Editing an antibody Fv against a Shimia DUF306 protein

The target is a DUF306 domain-containing protein from Shimia.

Target sequence: MKAAITACALICATASASAAQSLIGTWTCARDTVQSTALSNVTFDANGRLNALVNITFLGVDQKVFAQARYRSDYVFEAGTLSDTPVGASINAFTIDGEDARKSDHAERLRMSLLDGAAGAAKVQFTSENYMLITPGGDPINCVRMK

Starting Fv, with VH and VL each numbered sequentially: VH: QVQLQQSDAELVKPGASVKISCKASGYTFTDYEMHWAKQKPEQGLEWIGYIDLQDGITKYNEKFKGKATLTADKSSSTAYMQLNSLTSEDSAVYFCKRGIKDHWGQGTTLTVSS VL: DIQMTQSPASLSVSVGETVTITCRASENIGRYLAWYQQKQGKSPQLLVYAASNLKDGVPSRFSGSGSGTQYSLKINSLQSEDFGSYYCQHRYSYPFTFGGGTRLEIK

All structures and binding outcomes here are computer predictions, not laboratory measurements.

Trial 1 makes the edit VL Y32K. The tyrosine hydrogen-bonds to target R109 and lies against R109, S113 and D116. The edit is predicted to be very damaging, and the starting design remains the baseline. The variant cannot be placed reliably on the target. Lysine probably lacks the broad packing surface of the ring, and it would bring a positive charge near R109.

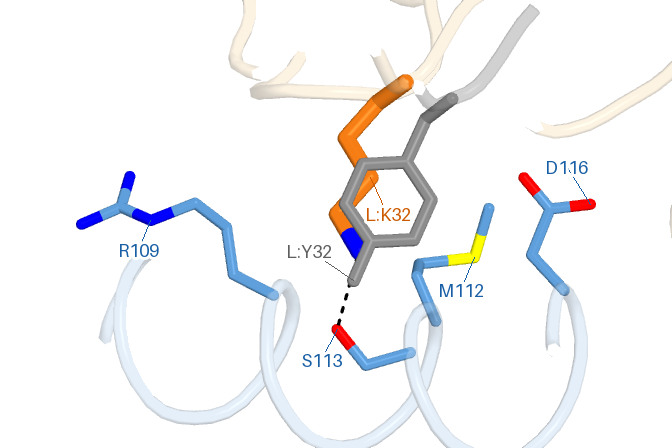
VL Y32K near target R109, S113 and D116, with the old side chain gray, the new one orange and target residues blue. Dashes in these pictures mark polar contacts in a single prediction; the text goes by what most predictions agree on, which may be fewer bonds.

Trial 2 combines VH Q54W and VH K101R. The glutamine hydrogen-bonds to target R72, while the lysine bonds to the backbone of target L115 and touches D116. The pair comes out ahead in the prediction and becomes the baseline. VH W54 rests on target R70 and R72, VH R101 meets target P86 and bonds to the G117 backbone, and VL A50 loses contact with target A118. An indole ring plausibly suits a patch of arginines, but neither edit can be credited alone.

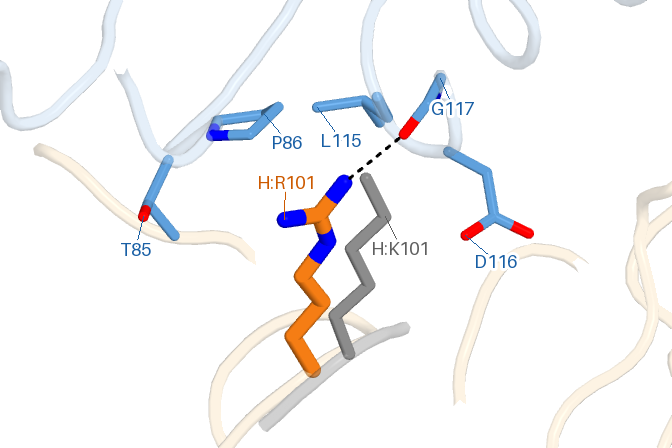
VH K101R near target P86, L115, D116 and G117.

Trial 3 pairs VH Y32M with VL N53T. The tyrosine hydrogen-bonds to target D74 and touches V87, and the asparagine lies against target A118 and A119. The result is computed to be unfavorable. Methionine keeps only V87 and threonine only A119, although VL A50 regains A118. The lost hydrogen bond may be the cost, but either edit could be responsible.

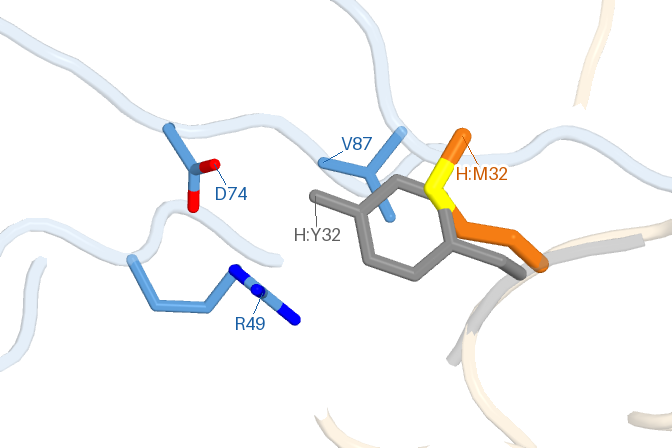
VH Y32M near target R49, D74 and V87.

Trial 4 tests VH E33L in CDR-H1, where the glutamate forms a salt bridge with target R111. It comes out far behind in the prediction, with no dependable binding pose. Leucine cannot pair with arginine's charge, which suggests that this bridge anchors the interface.

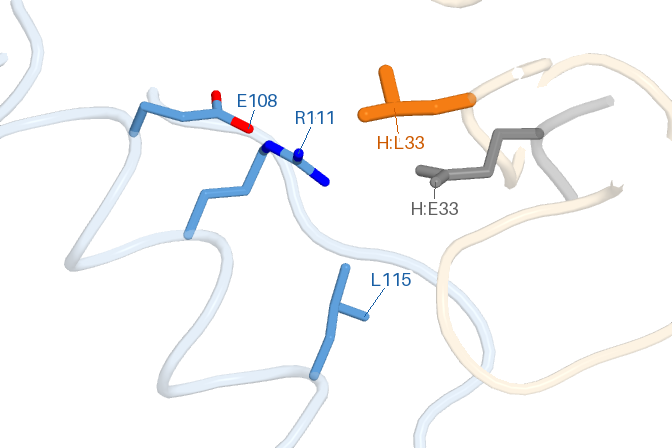
VH E33L near target E108, R111 and L115.

Trial 5 changes both CDR3 loops, with VH R101Y and VL R91S. VH R101 contacts target P86 and the G117 backbone, while VL R91 lies on target M112 and forms a salt bridge with D116. Together the edits are predicted to be severely damaging. No reliable complex emerges. Losing the bridge is a plausible cause, though two arginines are removed at once.

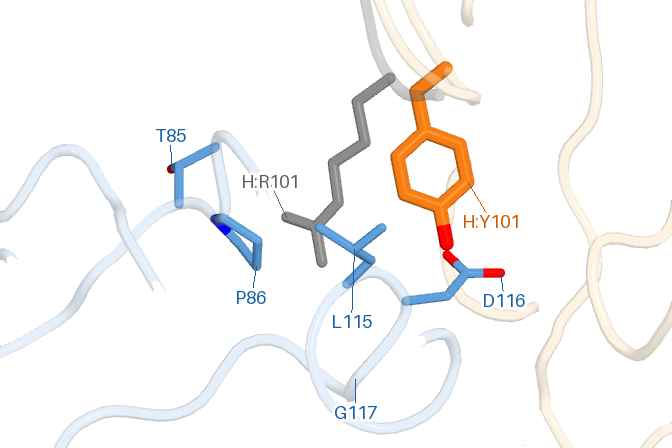
VH R101Y, laid onto the baseline pose, near target P86, D116 and G117.

Trial 6 makes VL R91Y and VL F96L. Both original residues touch target M112, and the arginine also pairs with D116. This variant is computed to be strongly unfavorable, and its placement is uncertain. Tyrosine offers bulk without charge, and leucine may cover the methionine less well than phenylalanine, so both could contribute.

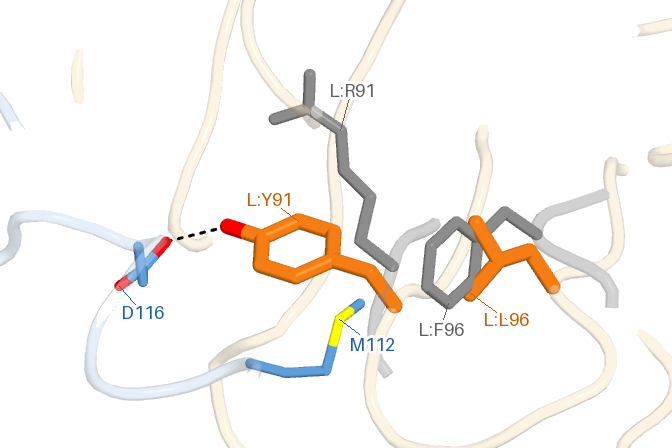
VL R91Y and VL F96L near target M112 and D116.

Trial 7 edits that arginine alone, as VL R91P, at its contact with target M112 and D116. The design falls far behind in the prediction and has no trustworthy pose. Proline removes the charge but may also distort CDR-L3, leaving two possible explanations.

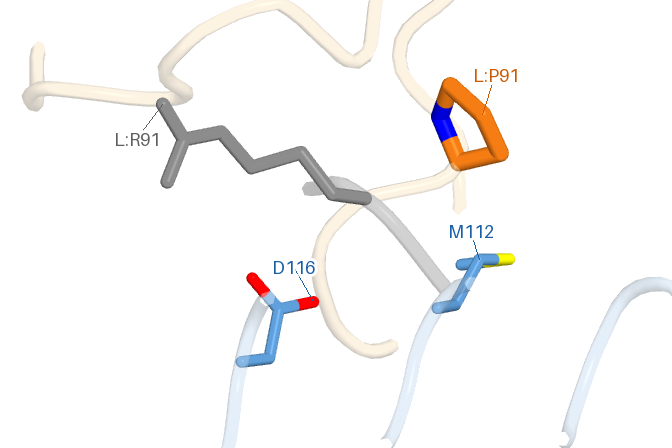
VL R91P near target M112 and D116.

Trial 8 tries VL R91V, again replacing the partner of target M112 and D116. It too is predicted to be very damaging, with no settled binding geometry. Valine is hydrophobic and lacks proline's backbone constraint, so the likeliest common loss in all four replacements is a long, positive side chain that reaches D116.

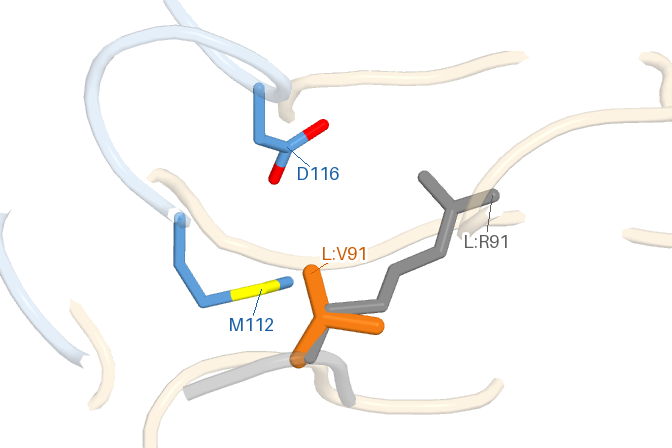
VL R91V near target M112 and D116.

Trial 9 makes VH D52N in CDR-H2, where the aspartate forms a salt bridge with target R72. The edit is computed to be favorable and joins the baseline. Asparagine hydrogen-bonds to the backbone of target A89. Nearby, VH Y50 gains a bond to target E108, and VH W54 extends over target Y71 and G88. Two hydrogen bonds disappear, from the VH D31 backbone to target R72 and from VL Y94 to target R111. The amide can donate a hydrogen bond where the carboxylate cannot, which may seat the loop well enough to outweigh the lost bridge.

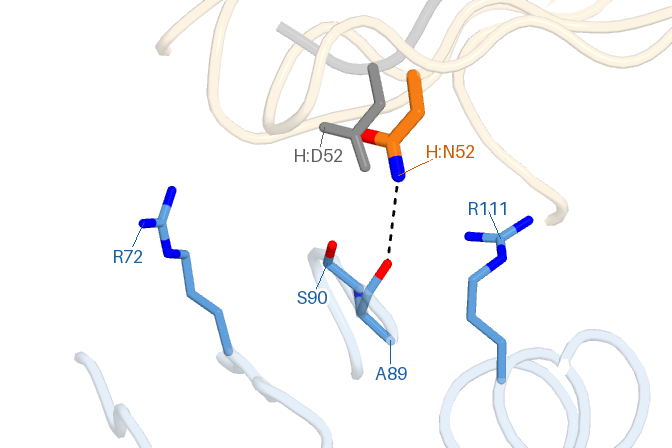
VH D52N near target R72, A89 and S90.

Trial 10 tests VH E33R, reversing the charge that pairs with target R111. The variant comes out far behind in the prediction. It adopts a different pose, with the new arginine against target P86 and D116 and bonded to the L115 and G117 backbones. Repulsion from R111 probably disfavors the original arrangement, and the new contacts do not appear to compensate.

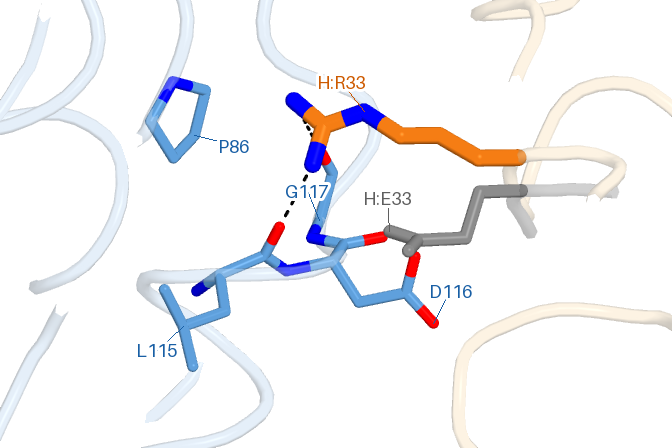
VH E33R, with the old binder laid onto the new pose, near target P86, L115, D116 and G117.

Trial 11 puts a small polar residue in place of the same partner of target R111, with VH E33S. This is computed to be highly unfavorable, and no pose can be assigned with confidence. Polarity alone seems insufficient, as serine has neither the reach nor the charge of glutamate.

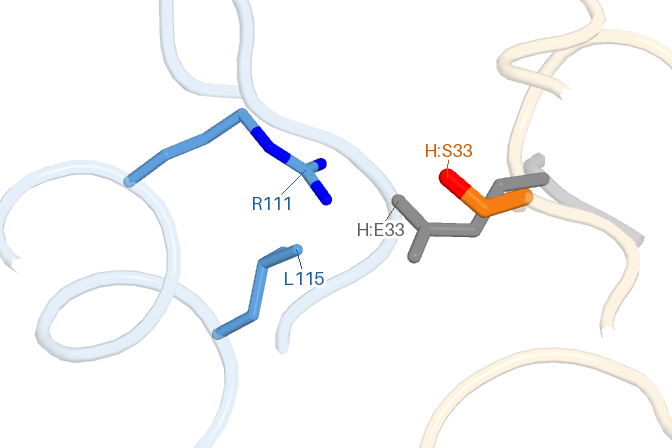
VH E33S, laid onto the baseline pose, near target R111 and L115.

Trial 12 makes VL Y94L in CDR-L3, where the tyrosine touches and hydrogen-bonds to target E108. The edit is predicted to be advantageous and is carried forward. Leucine keeps the packing without the bond. VH Y50 now also presses on E108, and VL Y32 regains its packing and hydrogen bond with target R109, while VL Y92 loses a bond to that residue. The smaller side chain may let its neighbors fit the target helix more closely.

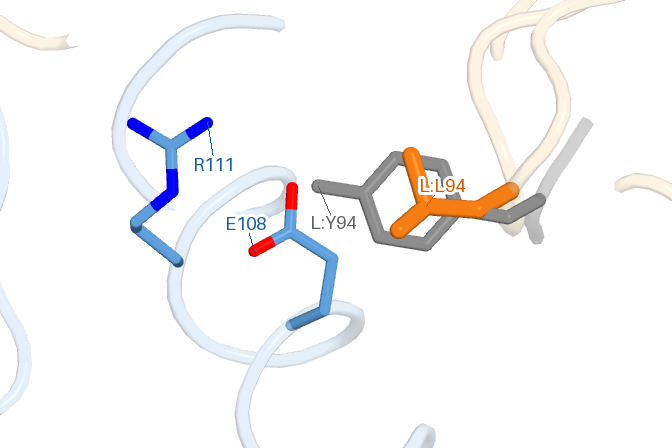
VL Y94L near target E108 and R111.

Trial 13 combines VH E33Y and VH Y50V. The glutamate pairs with target R111, and the tyrosine touches and hydrogen-bonds to both E108 and R111. The prediction puts this pair far behind, without a credible pose. Removing two partners of R111 is the likely reason, though the share due to valine is unknown.

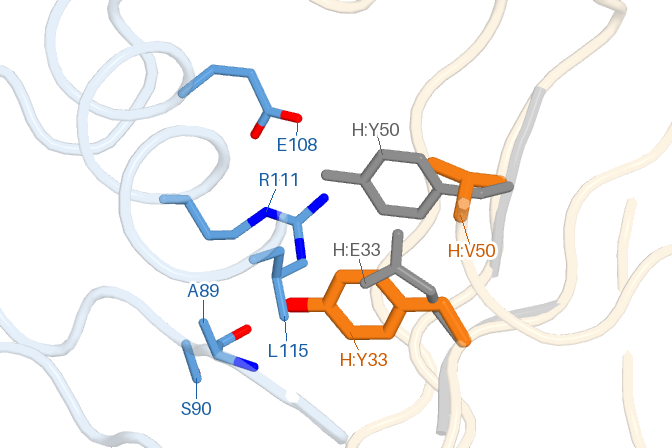
VH E33Y and VH Y50V, laid onto the baseline pose, near target E108, R111 and L115.

Trial 14 makes VH Y50E and VH W54P. The tyrosine engages target E108 and R111, while the tryptophan covers target R70 to R72 and G88 to S90. The combination is predicted to be very damaging. VH E50 forms a salt bridge with R111 but sits close to the like charge of E108, and proline only grazes R72. VH N52 shifts its bond from target A89 to S90, VH D31 trades its packing and salt bridge with R72 for a backbone bond, and VH K59 gains a bridge to E108. Lost ring packing, charge repulsion or both probably outweigh the new bridges.

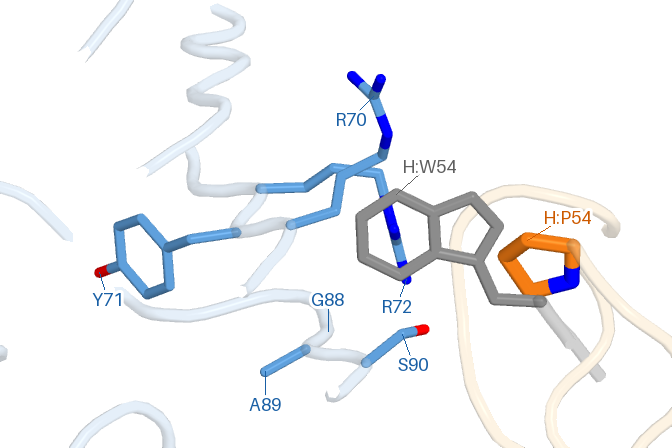
VH W54P near target R70 to R72 and G88 to S90.

Trial 15 tests VL Y32F, removing the hydroxyl from the tyrosine that bonds to target R109 and lies against R109, S113 and D116. The edit is predicted to be tolerated, with about no change, and the baseline keeps tyrosine. Phenylalanine loses R109 but holds the other two contacts. Set beside the lysine variant, this suggests that the ring matters more than its hydroxyl.

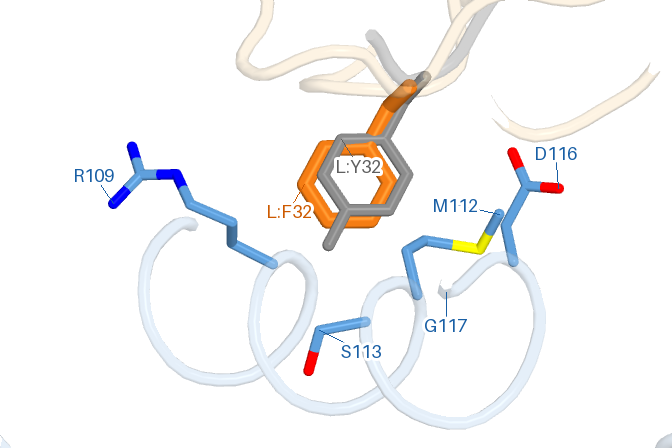
VL Y32F near target R109, S113 and D116.

Trial 16 makes VH R101P in CDR-H3, where the arginine now rests on target P86. It is computed to be strongly unfavorable. Proline makes only marginal contact with target T85 and P86, and neighboring VH I100 loses target M112. Shorter reach and an altered loop shape could both contribute.

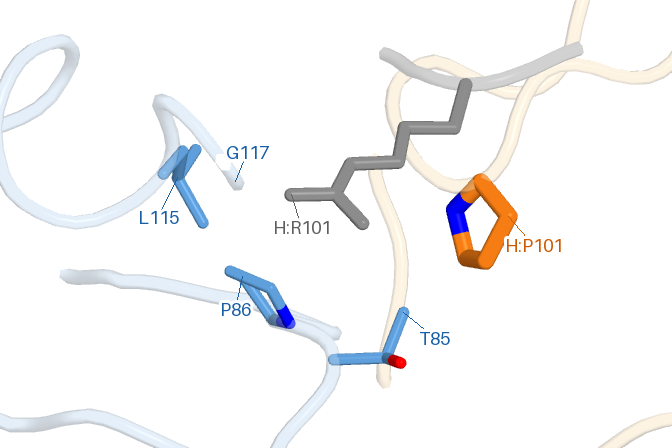
VH R101P near target T85, P86 and L115.

Trial 17 tests VH D55Y in CDR-H2, where the aspartate touches and hydrogen-bonds to target S90. It comes out far behind in the prediction. Tyrosine still touches S90 and bonds to target N92, while VL R91 and VL Y92 add contacts with target D116 and R109, respectively. However, VH W54 loses target Y71 and S90, and VH D31 loses its packing against target R72. The bulky ring may displace its neighbors, though the contacts do not fully explain so large a drop.

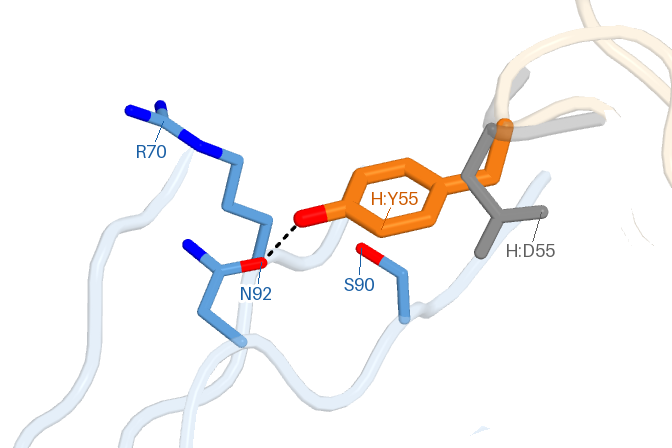
VH D55Y near target R70, S90 and N92.

The best design carries VH D52N, VH Q54W, VH K101R and VL Y94L. It comes out far ahead of the starting Fv in the prediction, and its interface is modelled with confidence.

Final sequence: VH: QVQLQQSDAELVKPGASVKISCKASGYTFTDYEMHWAKQKPEQGLEWIGYINLWDGITKYNEKFKGKATLTADKSSSTAYMQLNSLTSEDSAVYFCKRGIRDHWGQGTTLTVSS VL: DIQMTQSPASLSVSVGETVTITCRASENIGRYLAWYQQKQGKSPQLLVYAASNLKDGVPSRFSGSGSGTQYSLKINSLQSEDFGSYYCQHRYSLPFTFGGGTRLEIK

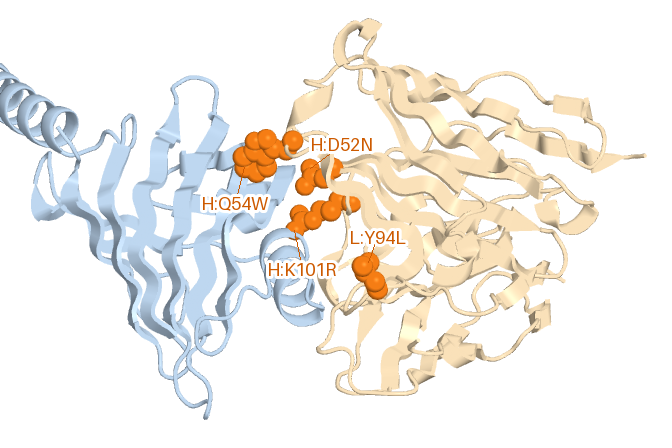
The final complex, with the target pale blue, the binder pale orange and the side chains that differ from the start as orange spheres.

Against this target, the predictions favor two charged anchors: glutamate at VH 33 for target R111, and arginine at VL 91 for target D116. Around them, they favor an aromatic ring at VL 32 against target S113 and D116, and leucine over tyrosine at VL 94 beside target E108. The best design also keeps VH Y50 on target E108 and R111, and hydrophobic VH I100 and VL F96 on target M112, though none of these is tested alone. On the target's strands, the preferred set is a neutral amide at VH 52, a broad ring at VH 54, aspartate at VH 55 and arginine at VH 101, with the gain from VH W54 and VH R101 seen only as a pair.

The predictions argue against removing or reversing either anchor charge, placing lysine at VL 32 or tyrosine at VH 55, and putting proline into the contact loops. They do not reward every polar contact, since the salt bridge at VH 52 and the hydroxyls at VL 32 and VL 94 can each be given up.